# Antibody substitutions against a 2OG-Fe(II) oxygenase

The target is a 2OG-Fe(II) oxygenase from Gammaproteobacteria, or possibly one domain of it. Its site is a largely nonpolar stretch of strand and loop bordered by charged residues.

Target sequence: MLLLQSMWPLPFDVYVLRFRTGSEIAPHTDPVSIGRHFRCNVVIWRAQEGGEFVCAAPIFASRRIKLFRPDACEHSVTRVVRGTRYVLSIGWVRRSDSLSARRPRSS

Starting antibody Fv: VH: EVKLQESGGGLVQPGGSLKLSCATSGFTFDDYQMYWVRQTPEKRLEWVAYINKFGIQKYYPDTVKGRFTISRDNAKNTLYLQMSRLKSEDTAMYYCARGFGDPKDAYWGQGTTVTVSS VL: DIVLTQSPSSLSASLGDTITITCHASQNVYNFFSWYQQKPGNIPKLLIYKASKLHTGVPSRFSGSGSGTGFTLTISSLQPEDIATYYCQQYIENIVTFGGGTKLEIK

Predicted structure:
């Protein structure tokens, strides 16, 4: 459940997400049309049971911090069995080099 | 075309050291996490090192932890494996690999042989 | 520390047969699971990823099933080119392990 979202439309978004008992996110990806989508999730408060982030290939992983590509890596959150999970989620899209190579030259 | 080319293998005595290199081309090296995987003479496949795309997070199995160090030079598109205190059980073909965390993008090099014998 | 137990270690079958190879994971790996084929003298090649998805160019006579801790590779209508060693692999959260392999021979 979304509790807070930044009002800034450019270069990043910020969410504070609450996962109450019974909440889950099924395995999915979040494709973008152009560039690469990066997301950093910081667990503010862990559920007492369940509510674990699952991803095959995070870029960085520690107990509370996961940096990953939502557009390239299937990810999920397991069902919260007991307690509530709070996550600070920061996302951004970085343009690829192939987009830069397509701009016409002025000359 | 994606290319991974391992080098630096050879014959070494127990207790010795060896540094493997993997030169890469045909893809944006900085976008990928990288692995070293070895195949023993008994044909078992064993992961021996992981490094994230930034070169900051590294993982090793207990069999090599403390003896092997993975590193990367993103400016040179090159992956490295520093091996120290080598044992006979480290004898294997060593492969550089890309993309296990996203297997549809997986790619293996051709391998370089390391032989540890007295 | 996820152990994959692959069986059988070797298998002999006739052309046209359907065979199965099984792999058990010591922990839940969801569907972050792959099957590889290694023909004599070659590097391992990806057959199946995400437990059941065929990699590009893989014949449809190969199929994979399972999730969690139990996984199966099925090869129907065996062909001479299927002589190889087959490996299961899990790849959850950047840690990769392989099964012990199954050497397939055709009579």
């Amino acid at each position: 459940m979304l509790l807070l979202q930044s009002m800034w439309p450019l270069p990043f978004d910020v969410y504070v997400l609450r996962f109450r008992t019974g909440s889950e996110i099924a395995p999915h990806t979040d494709p973008v049309s152009i560039g690469r989508h990066f997301r950093c999730n910081v667990v503010i408060w862990r559920a007492q049971e369940g509510g674990e982030f699952v991803c095959a290939a995070p870029i960085f992983a520690s107990r509370r911090i996961k940096l990953f590509r939502p557009d390239a890596c299937e990810h999920s959150v397991t069902r919260v069995v007991r307690g509530t999970r709070y996550v600070l989620s920061i996302g951004w899209v970085r343009r690829s080099d192939s987009l830069s190579a397509r701009r016409p030259r002025s000359s | 075309e994606v290319k991974l080319q391992e080098s630096g293998g050879g014959l070494v005595q127990p207790g010795g050291s060896l540094k493997l290199s993997c030169a890469t081309s045909g893809f944006t090296f900085d976008d990928y996490q990288m692995y070293w995987v070895r195949q023993t003479p008994e044909k078992r496949l064993e992961w021996v090192a992981y490094i994230n795309k930034f070169g900051i997070q590294k993982y090793y199995p207990d069999t090599v932890k403390g003896r092997f160090t993975i590193s990367r030079d993103n400016a040179k598109n090159t992956l490295y494996l520093q091996m120290s205190r080598l044992k006979s059980e480290d004898t294997a073909m060593y492969y550089c690999a890309r993309g296990f965390g996203d297997p549809k993008d997986a790619y293996w090099g051709q391998g370089t042989t390391v032989t540890v014998s007295s | 520390d996820i152990v994959l137990t692959q069986s059988p270690s070797s298998l002999s079958a006739s052309l046209g047969d359907t065979i199965t190879i099984t792999c058990h994971a010591s922990q839940n790996v969801y569907n972050f699971f792959s099957w590889y084929q290694q023909k004599p003298g070659n590097i391992p090649k990806l057959l199946i990823y995400k437990a059941s998805k065929l990699h590009t160019g893989v014949p449809s006579r190969f199929s994979g099933s399972g999730s969690g801790t139990g996984f199966t590779l099925t090869i129907s209508s065996l062909q001479p080119e299927d002589i190889a060693t087959y490996y299961c692999q899990q790849y959850i959260e950047n840690i990769v392990t392989f099964g012990g392999g199954t050497k397939l021979e055709i009579k």

All structures and outcomes here come from prediction rather than experiment. Antibody residues carry H: (heavy) or L: (light) and are numbered sequentially along each chain; unprefixed residues are the target's. Each variant is compared with the parent sequence, the best design so far, and only predicted improvements are carried forward.

## Along the Val54 to Ala61 stretch

Should H:Gln57Asn + L:Tyr30His + L:Asn94Ser be considered a predicted gain of binding? H:Gln57 touches Phe60 and Ala61, L:Tyr30 meets Val54 and Thr78, and L:Asn94 contacts Ala56 through Pro58.

No, predicted binding falls, and no reliable pose emerges. The shorter side chains may miss hydrogen bonds to the Ala61 and Pro58 backbones.

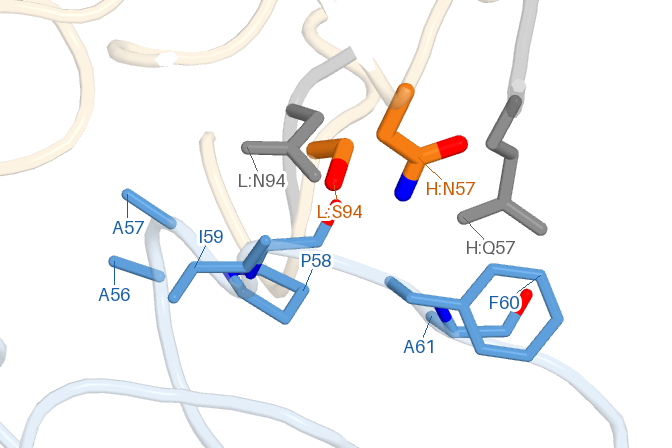
H:Gln57Asn and L:Asn94Ser near Ala56 through Ala61, with old side chains gray, new ones orange and target residues blue. Each close-up shows one of several predicted models, with close polar atoms joined by dashes; the text follows the consensus of the predictions, so the two can differ.

Is H:Gly101Tyr + L:Tyr30Phe predicted to bind better or worse? H:Gly101 grazes Ala56 and Ala57, while L:Tyr30 rests on Val54 and Thr78.

Better, and it becomes the parent sequence. H:Tyr101 reaches Arg69, Ala72 and Cys73, L:Phe30 keeps its predecessor's contacts, and H:Lys53 no longer crowds the like-charged Arg69. The added ring plausibly fills empty space, though neither substitution is tested alone.

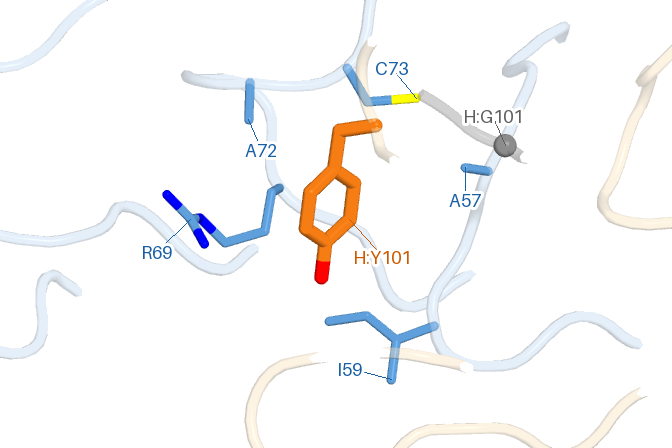
H:Gly101Tyr near Arg69, Ala72 and Cys73, with the old binder overlaid on the new pose.

Is H:Gln33Val + H:Tyr59Phe expected to enhance or reduce affinity? H:Gln33 brushes Ala57 and Pro58, and H:Tyr59 hydrogen-bonds to the Ala61 backbone.

A large reduction is expected, with no dependable pose. Phenylalanine lacks the hydroxyl for that bond, although valine may also contribute.

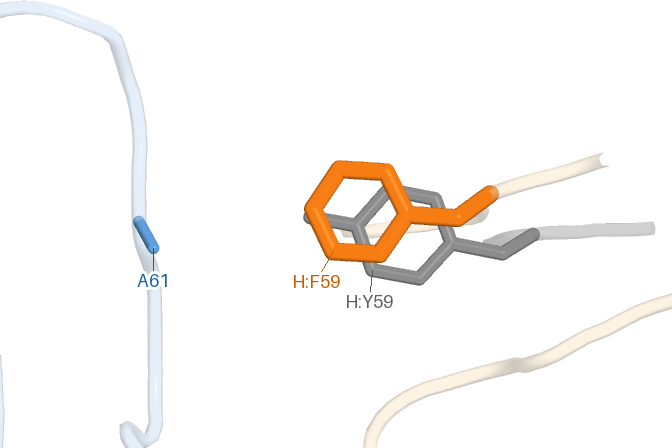
H:Tyr59Phe beside Ala61.

Does H:Gln33His + L:Glu93Met count as a predicted gain? H:Gln33 skims Ala57 and Pro58. L:Glu93 pairs backbones with Cys55 and Ala56, touches Pro58 and forms a salt bridge with Lys66.

No, modelled binding drops sharply, leaving the pose uncertain. Methionine's inability to form the salt bridge is a likely factor.

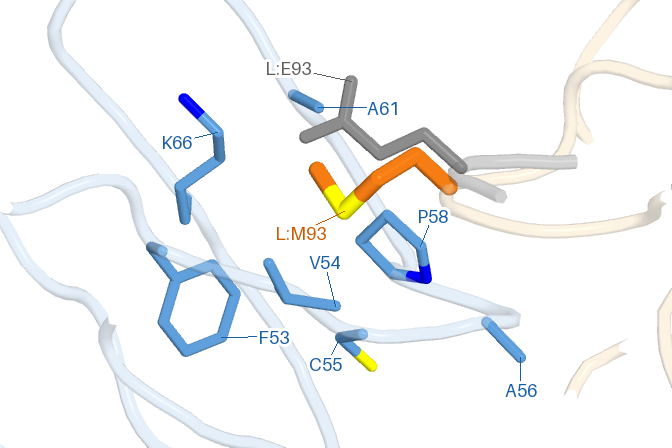
L:Glu93Met near Cys55, Ala56, Pro58 and Lys66.

Should H:Gln33Phe + L:Phe32Tyr be expected to bind better or worse? H:Gln33 only just reaches Ala57 and Pro58, while L:Phe32 lies against Val54, Cys55 and Ala56.

Better; predicted binding improves and both substitutions are kept. H:Phe33 covers Ala57, Pro58 and Ile59, while L:Tyr32 retains Val54 and Ala56 and hydrogen-bonds to Glu74. Nonpolar burial and the new bond may both help.

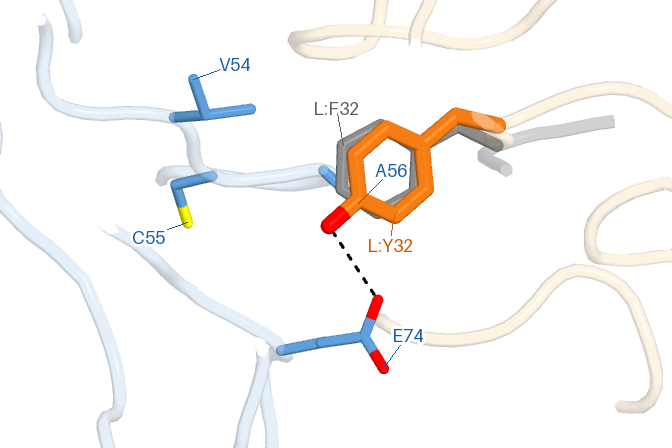
L:Phe32Tyr with Val54, Cys55, Ala56 and Glu74.

## The charged rim and the central backbone

Is H:Asp31Glu + H:Ile56Leu + L:Ile95Lys expected to raise or lower affinity? H:Asp31 forms a salt bridge with Arg36; neither isoleucine makes a lasting target contact.

It is expected to raise it, so all three join the parent sequence. H:Glu31 keeps the bridge, and the other two still lack steady contacts. H:Phe33 loses Pro58, and H:Lys53 is no longer near the like-charged Arg36. These contacts do not clearly explain the gain.

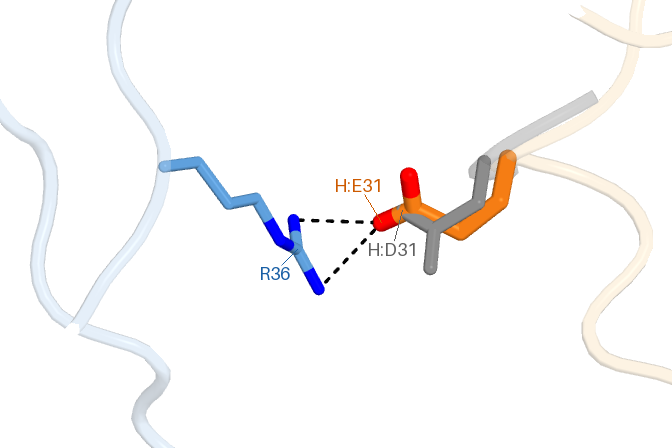
H:Asp31Glu beside Arg36.

Is H:Phe100Tyr + L:Asn94Asp a predicted gain-of-binding variant? H:Phe100 grazes Ala57. L:Asn94 touches Ala57 and hydrogen-bonds to the Ala56 and Pro58 backbones.

No, the predicted loss is large, with no convincing pose. Aspartate's side chain cannot donate a hydrogen bond, so it probably suits the Pro58 carbonyl poorly.

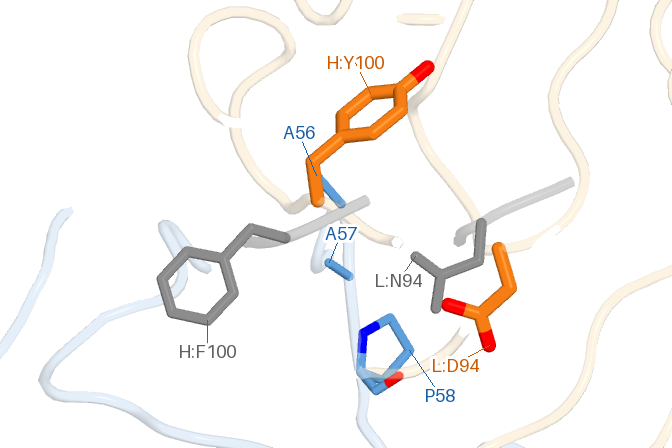
L:Asn94Asp and H:Phe100Tyr overlaid on the parent pose near Ala56, Ala57 and Pro58.

Would H:Gln57Trp + L:Ile92Asn be worth ordering on predicted binding? H:Gln57 contacts Phe60 and Ala61, hydrogen-bonding to the latter's backbone, and L:Ile92 brushes Val54 and Ala56.

No, predicted binding is far worse, and the antibody cannot be placed reliably. Tryptophan may be too bulky to preserve that bond, though its effect is not isolated.

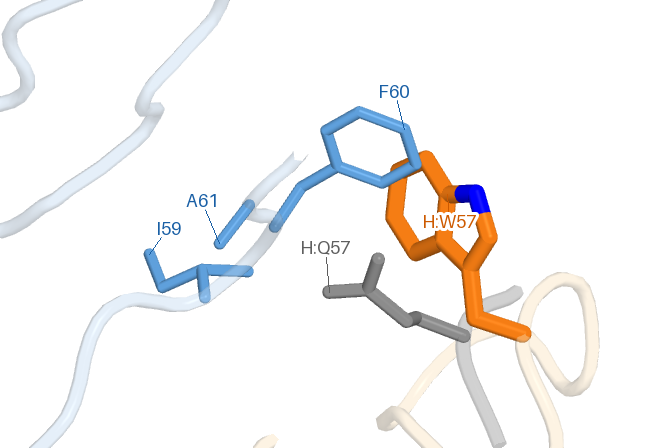
H:Gln57Trp overlaid on the parent pose near Ile59, Phe60 and Ala61.

Is H:Asn52Asp + L:Tyr32His expected to strengthen or weaken binding? H:Asn52 hydrogen-bonds to the Ile59 backbone. L:Tyr32 touches Val54, Ala56 and Glu74, its hydrogen-bond partner.

It is expected to weaken it greatly, and the pose is unresolved. Both bonds may be lost, since aspartate lacks a side-chain donor and histidine has less reach.

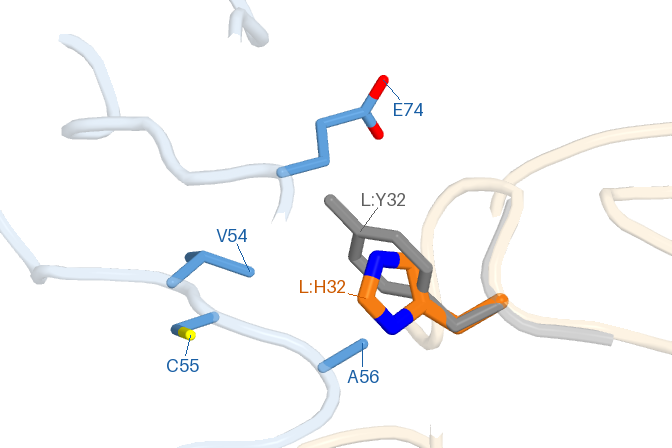
L:Tyr32His overlaid on the parent pose near Val54, Ala56 and Glu74.

Should H:Phe33His + L:Tyr32Phe be called a predicted gain? H:Phe33 rests on Ala57 and Ile59, while L:Tyr32 meets Val54, Ala56 and Glu74.

No, computed binding declines. H:His33 hydrogen-bonds to the Pro58 backbone, and L:Phe32 lies against Val54, Cys55 and Ala56. The new bond apparently fails to repay the lost nonpolar contacts and Glu74 bond.

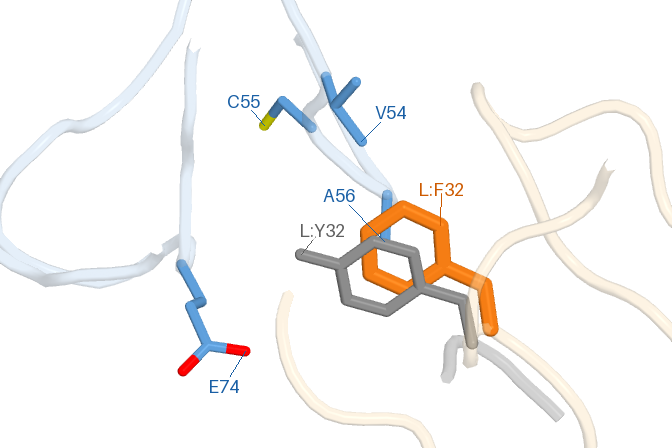
L:Tyr32Phe with Val54, Cys55, Ala56 and Glu74.

Is L:Glu93Leu predicted to bind better or worse than the parent sequence? The glutamate pairs backbones with Ala56, touches Pro58 and bridges to Lys66.

Far worse, with no trustworthy pose predicted. Leucine has the same backbone groups but no charge, which suggests that the Lys66 salt bridge matters.

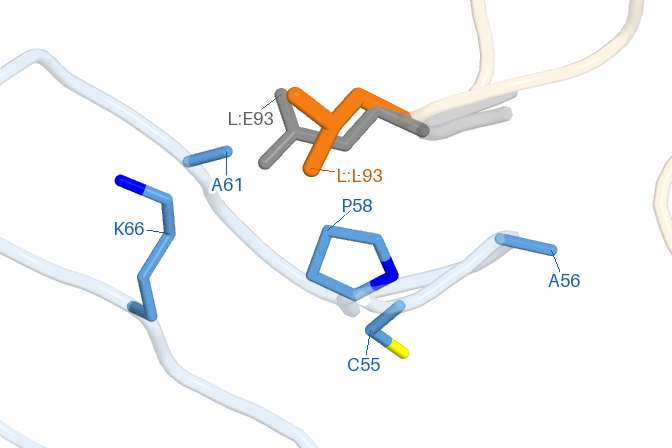
L:Glu93Leu near Ala56, Pro58 and Lys66.

Is L:Asn94Glu expected to enhance or reduce affinity? The asparagine sits against Ala57 and bonds to the Ala56 and Pro58 backbones.

A steep reduction is expected, and no pose is credible. Like aspartate, glutamate probably presents a negative charge where the Pro58 carbonyl needs a donor.

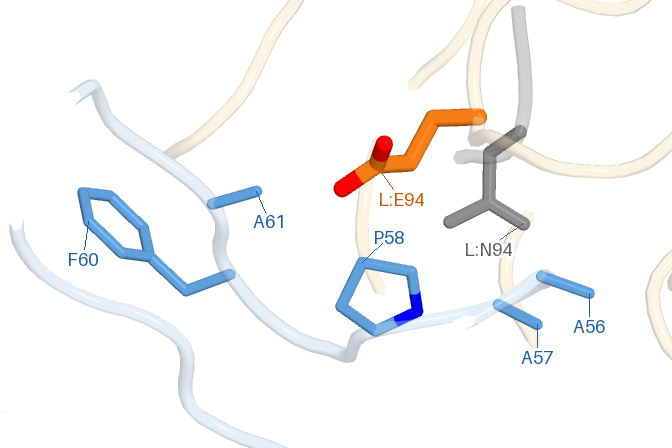
L:Asn94Glu overlaid on the parent pose near Ala56, Ala57 and Pro58.

## Around Ile59, Arg69 and Glu74

Does H:Tyr50Glu + H:Tyr101Asp + L:Tyr91Leu gain predicted binding? H:Tyr50 skims Pro58 and Ile59; H:Tyr101 covers Ile59, Arg69, Ala72 and Cys73; L:Tyr91 touches Ala56.

No, it is predicted to lose heavily, without a settled pose. Removing three rings probably strips away packing while bringing charges toward nonpolar surface.

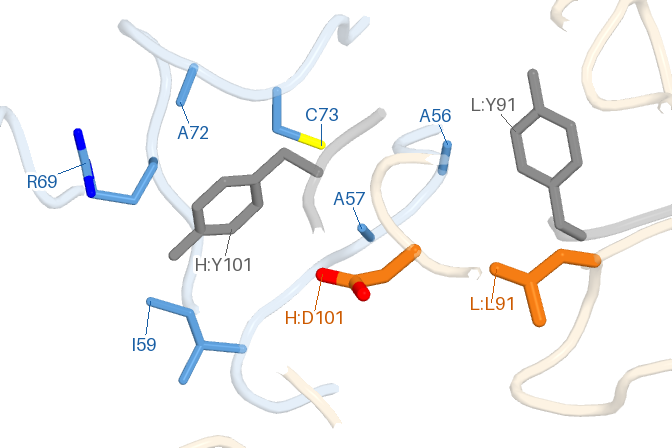
H:Tyr101Asp and L:Tyr91Leu overlaid on the parent pose near Ala56, Ile59 and Arg69.

Would H:Phe33His + L:Tyr32Trp + L:Glu93Asp be expected to bind better or worse? H:Phe33 contacts Ala57 and Ile59; L:Tyr32 contacts Val54, Ala56 and Glu74; L:Glu93 contacts Ala56, Pro58 and Lys66.

Much worse by prediction, with the pose in doubt. Aspartate may fall short of Lys66, tryptophan may crowd Glu74, and histidine offers less nonpolar surface. Their shares cannot be separated.

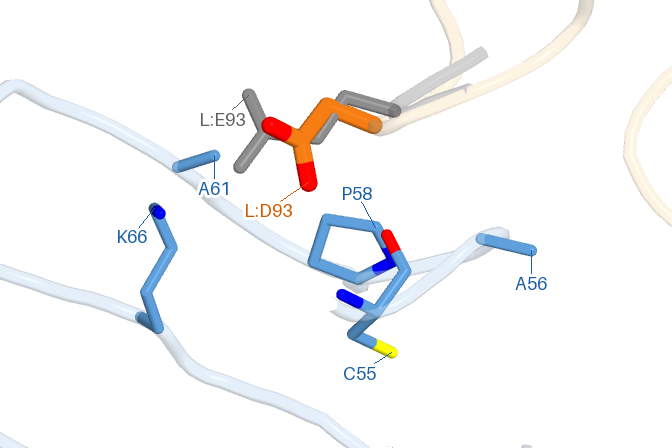
L:Glu93Asp near Ala56, Pro58 and Lys66.

Is H:Phe33Glu + L:Tyr32His expected to raise or lower affinity? The phenylalanine lies on Ala57 and Ile59, and the tyrosine on Val54, Ala56 and Glu74.

It is expected to lower it markedly, and no reliable complex appears. Burying glutamate is probably costly, and histidine may again miss Glu74.

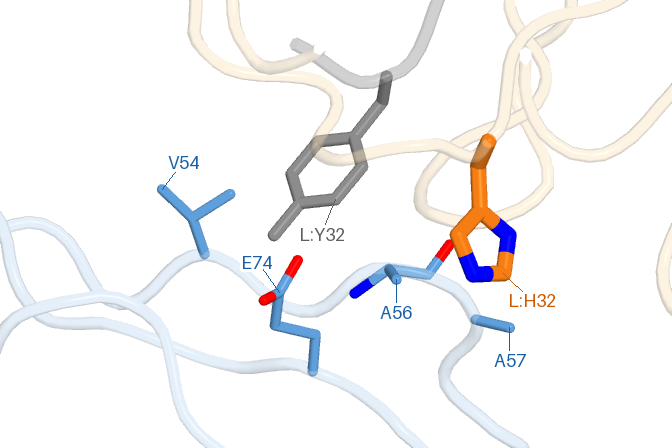
L:Tyr32His near Val54, Ala56, Ala57 and Glu74.

Should H:Tyr50Ser + H:Tyr101Arg be considered a predicted gain? H:Tyr50 lightly contacts Pro58 and Ile59, and H:Tyr101 spans Ile59, Arg69, Ala72 and Cys73.

No, modelled binding falls a long way, with no clear pose. Arginine may repel Arg69, and serine may leave a gap.

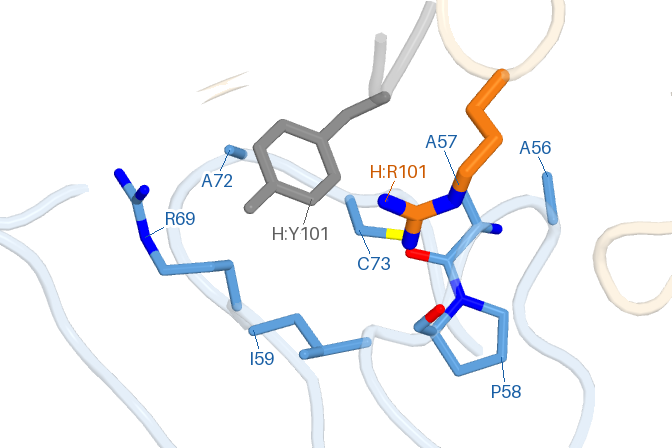
H:Tyr101Arg overlaid on the parent pose near Ile59, Arg69, Ala72 and Cys73.

Would H:Lys53Leu be worth ordering on predicted binding? The lysine leans on Ile59.

Yes, predicted binding improves and the substitution is kept. H:Leu53 still touches Ile59, but the pose shifts: H:Phe33 regains Pro58, and L:Tyr32 loses its packing against Glu74 while keeping the hydrogen bond. Leucine probably suits Ile59 better and removes a positive charge from the vicinity of Arg36 and Arg69.

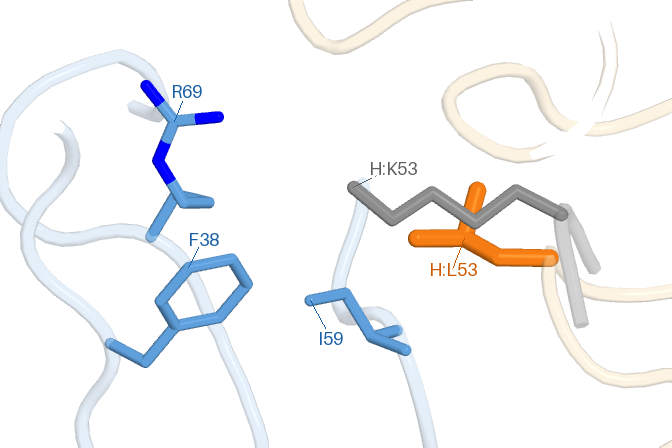
H:Lys53Leu with Phe38, Ile59 and Arg69.

## The whole interface

The best design, predicted to bind far better than the start and with a confidently modelled interface, carries H:Asp31Glu + H:Gln33Phe + H:Lys53Leu + H:Ile56Leu + H:Gly101Tyr + L:Tyr30Phe + L:Phe32Tyr + L:Ile95Lys.

Its sequence: VH: EVKLQESGGGLVQPGGSLKLSCATSGFTFDEYFMYWVRQTPEKRLEWVAYINLFGLQKYYPDTVKGRFTISRDNAKNTLYLQMSRLKSEDTAMYYCARGFYDPKDAYWGQGTTVTVSS VL: DIVLTQSPSSLSASLGDTITITCHASQNVFNYFSWYQQKPGNIPKLLIYKASKLHTGVPSRFSGSGSGTGFTLTISSLQPEDIATYYCQQYIENKVTFGGGTKLEIK

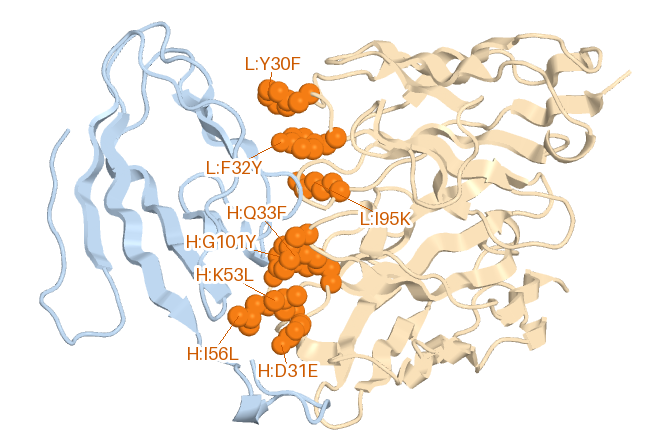
The final complex, with the target pale blue, the binder pale orange and side chains that differ from the start as orange spheres.

The predictions favor nonpolar cover around Ile59, from leucine at H:53 and aromatic rings at H:33, H:54 and H:101. Rings at L:30 and L:91 cover Val54 and Ala56. They also favor neutral amides at H:52, H:57 and L:94, which hydrogen-bond to the target's backbone. At the rim, the preferred design pairs L:Glu93 with Lys66, H:Glu31 with Arg36, and both L:Lys50 and the L:Tyr32 hydroxyl with Glu74.

The predictions disfavor acids in place of those asparagines, uncharged replacements for L:Glu93, and charged residues in place of the central rings. Only H:53, L:93 and L:94 are tested singly, so the other preferences rest on combined substitutions or on modelled contacts alone.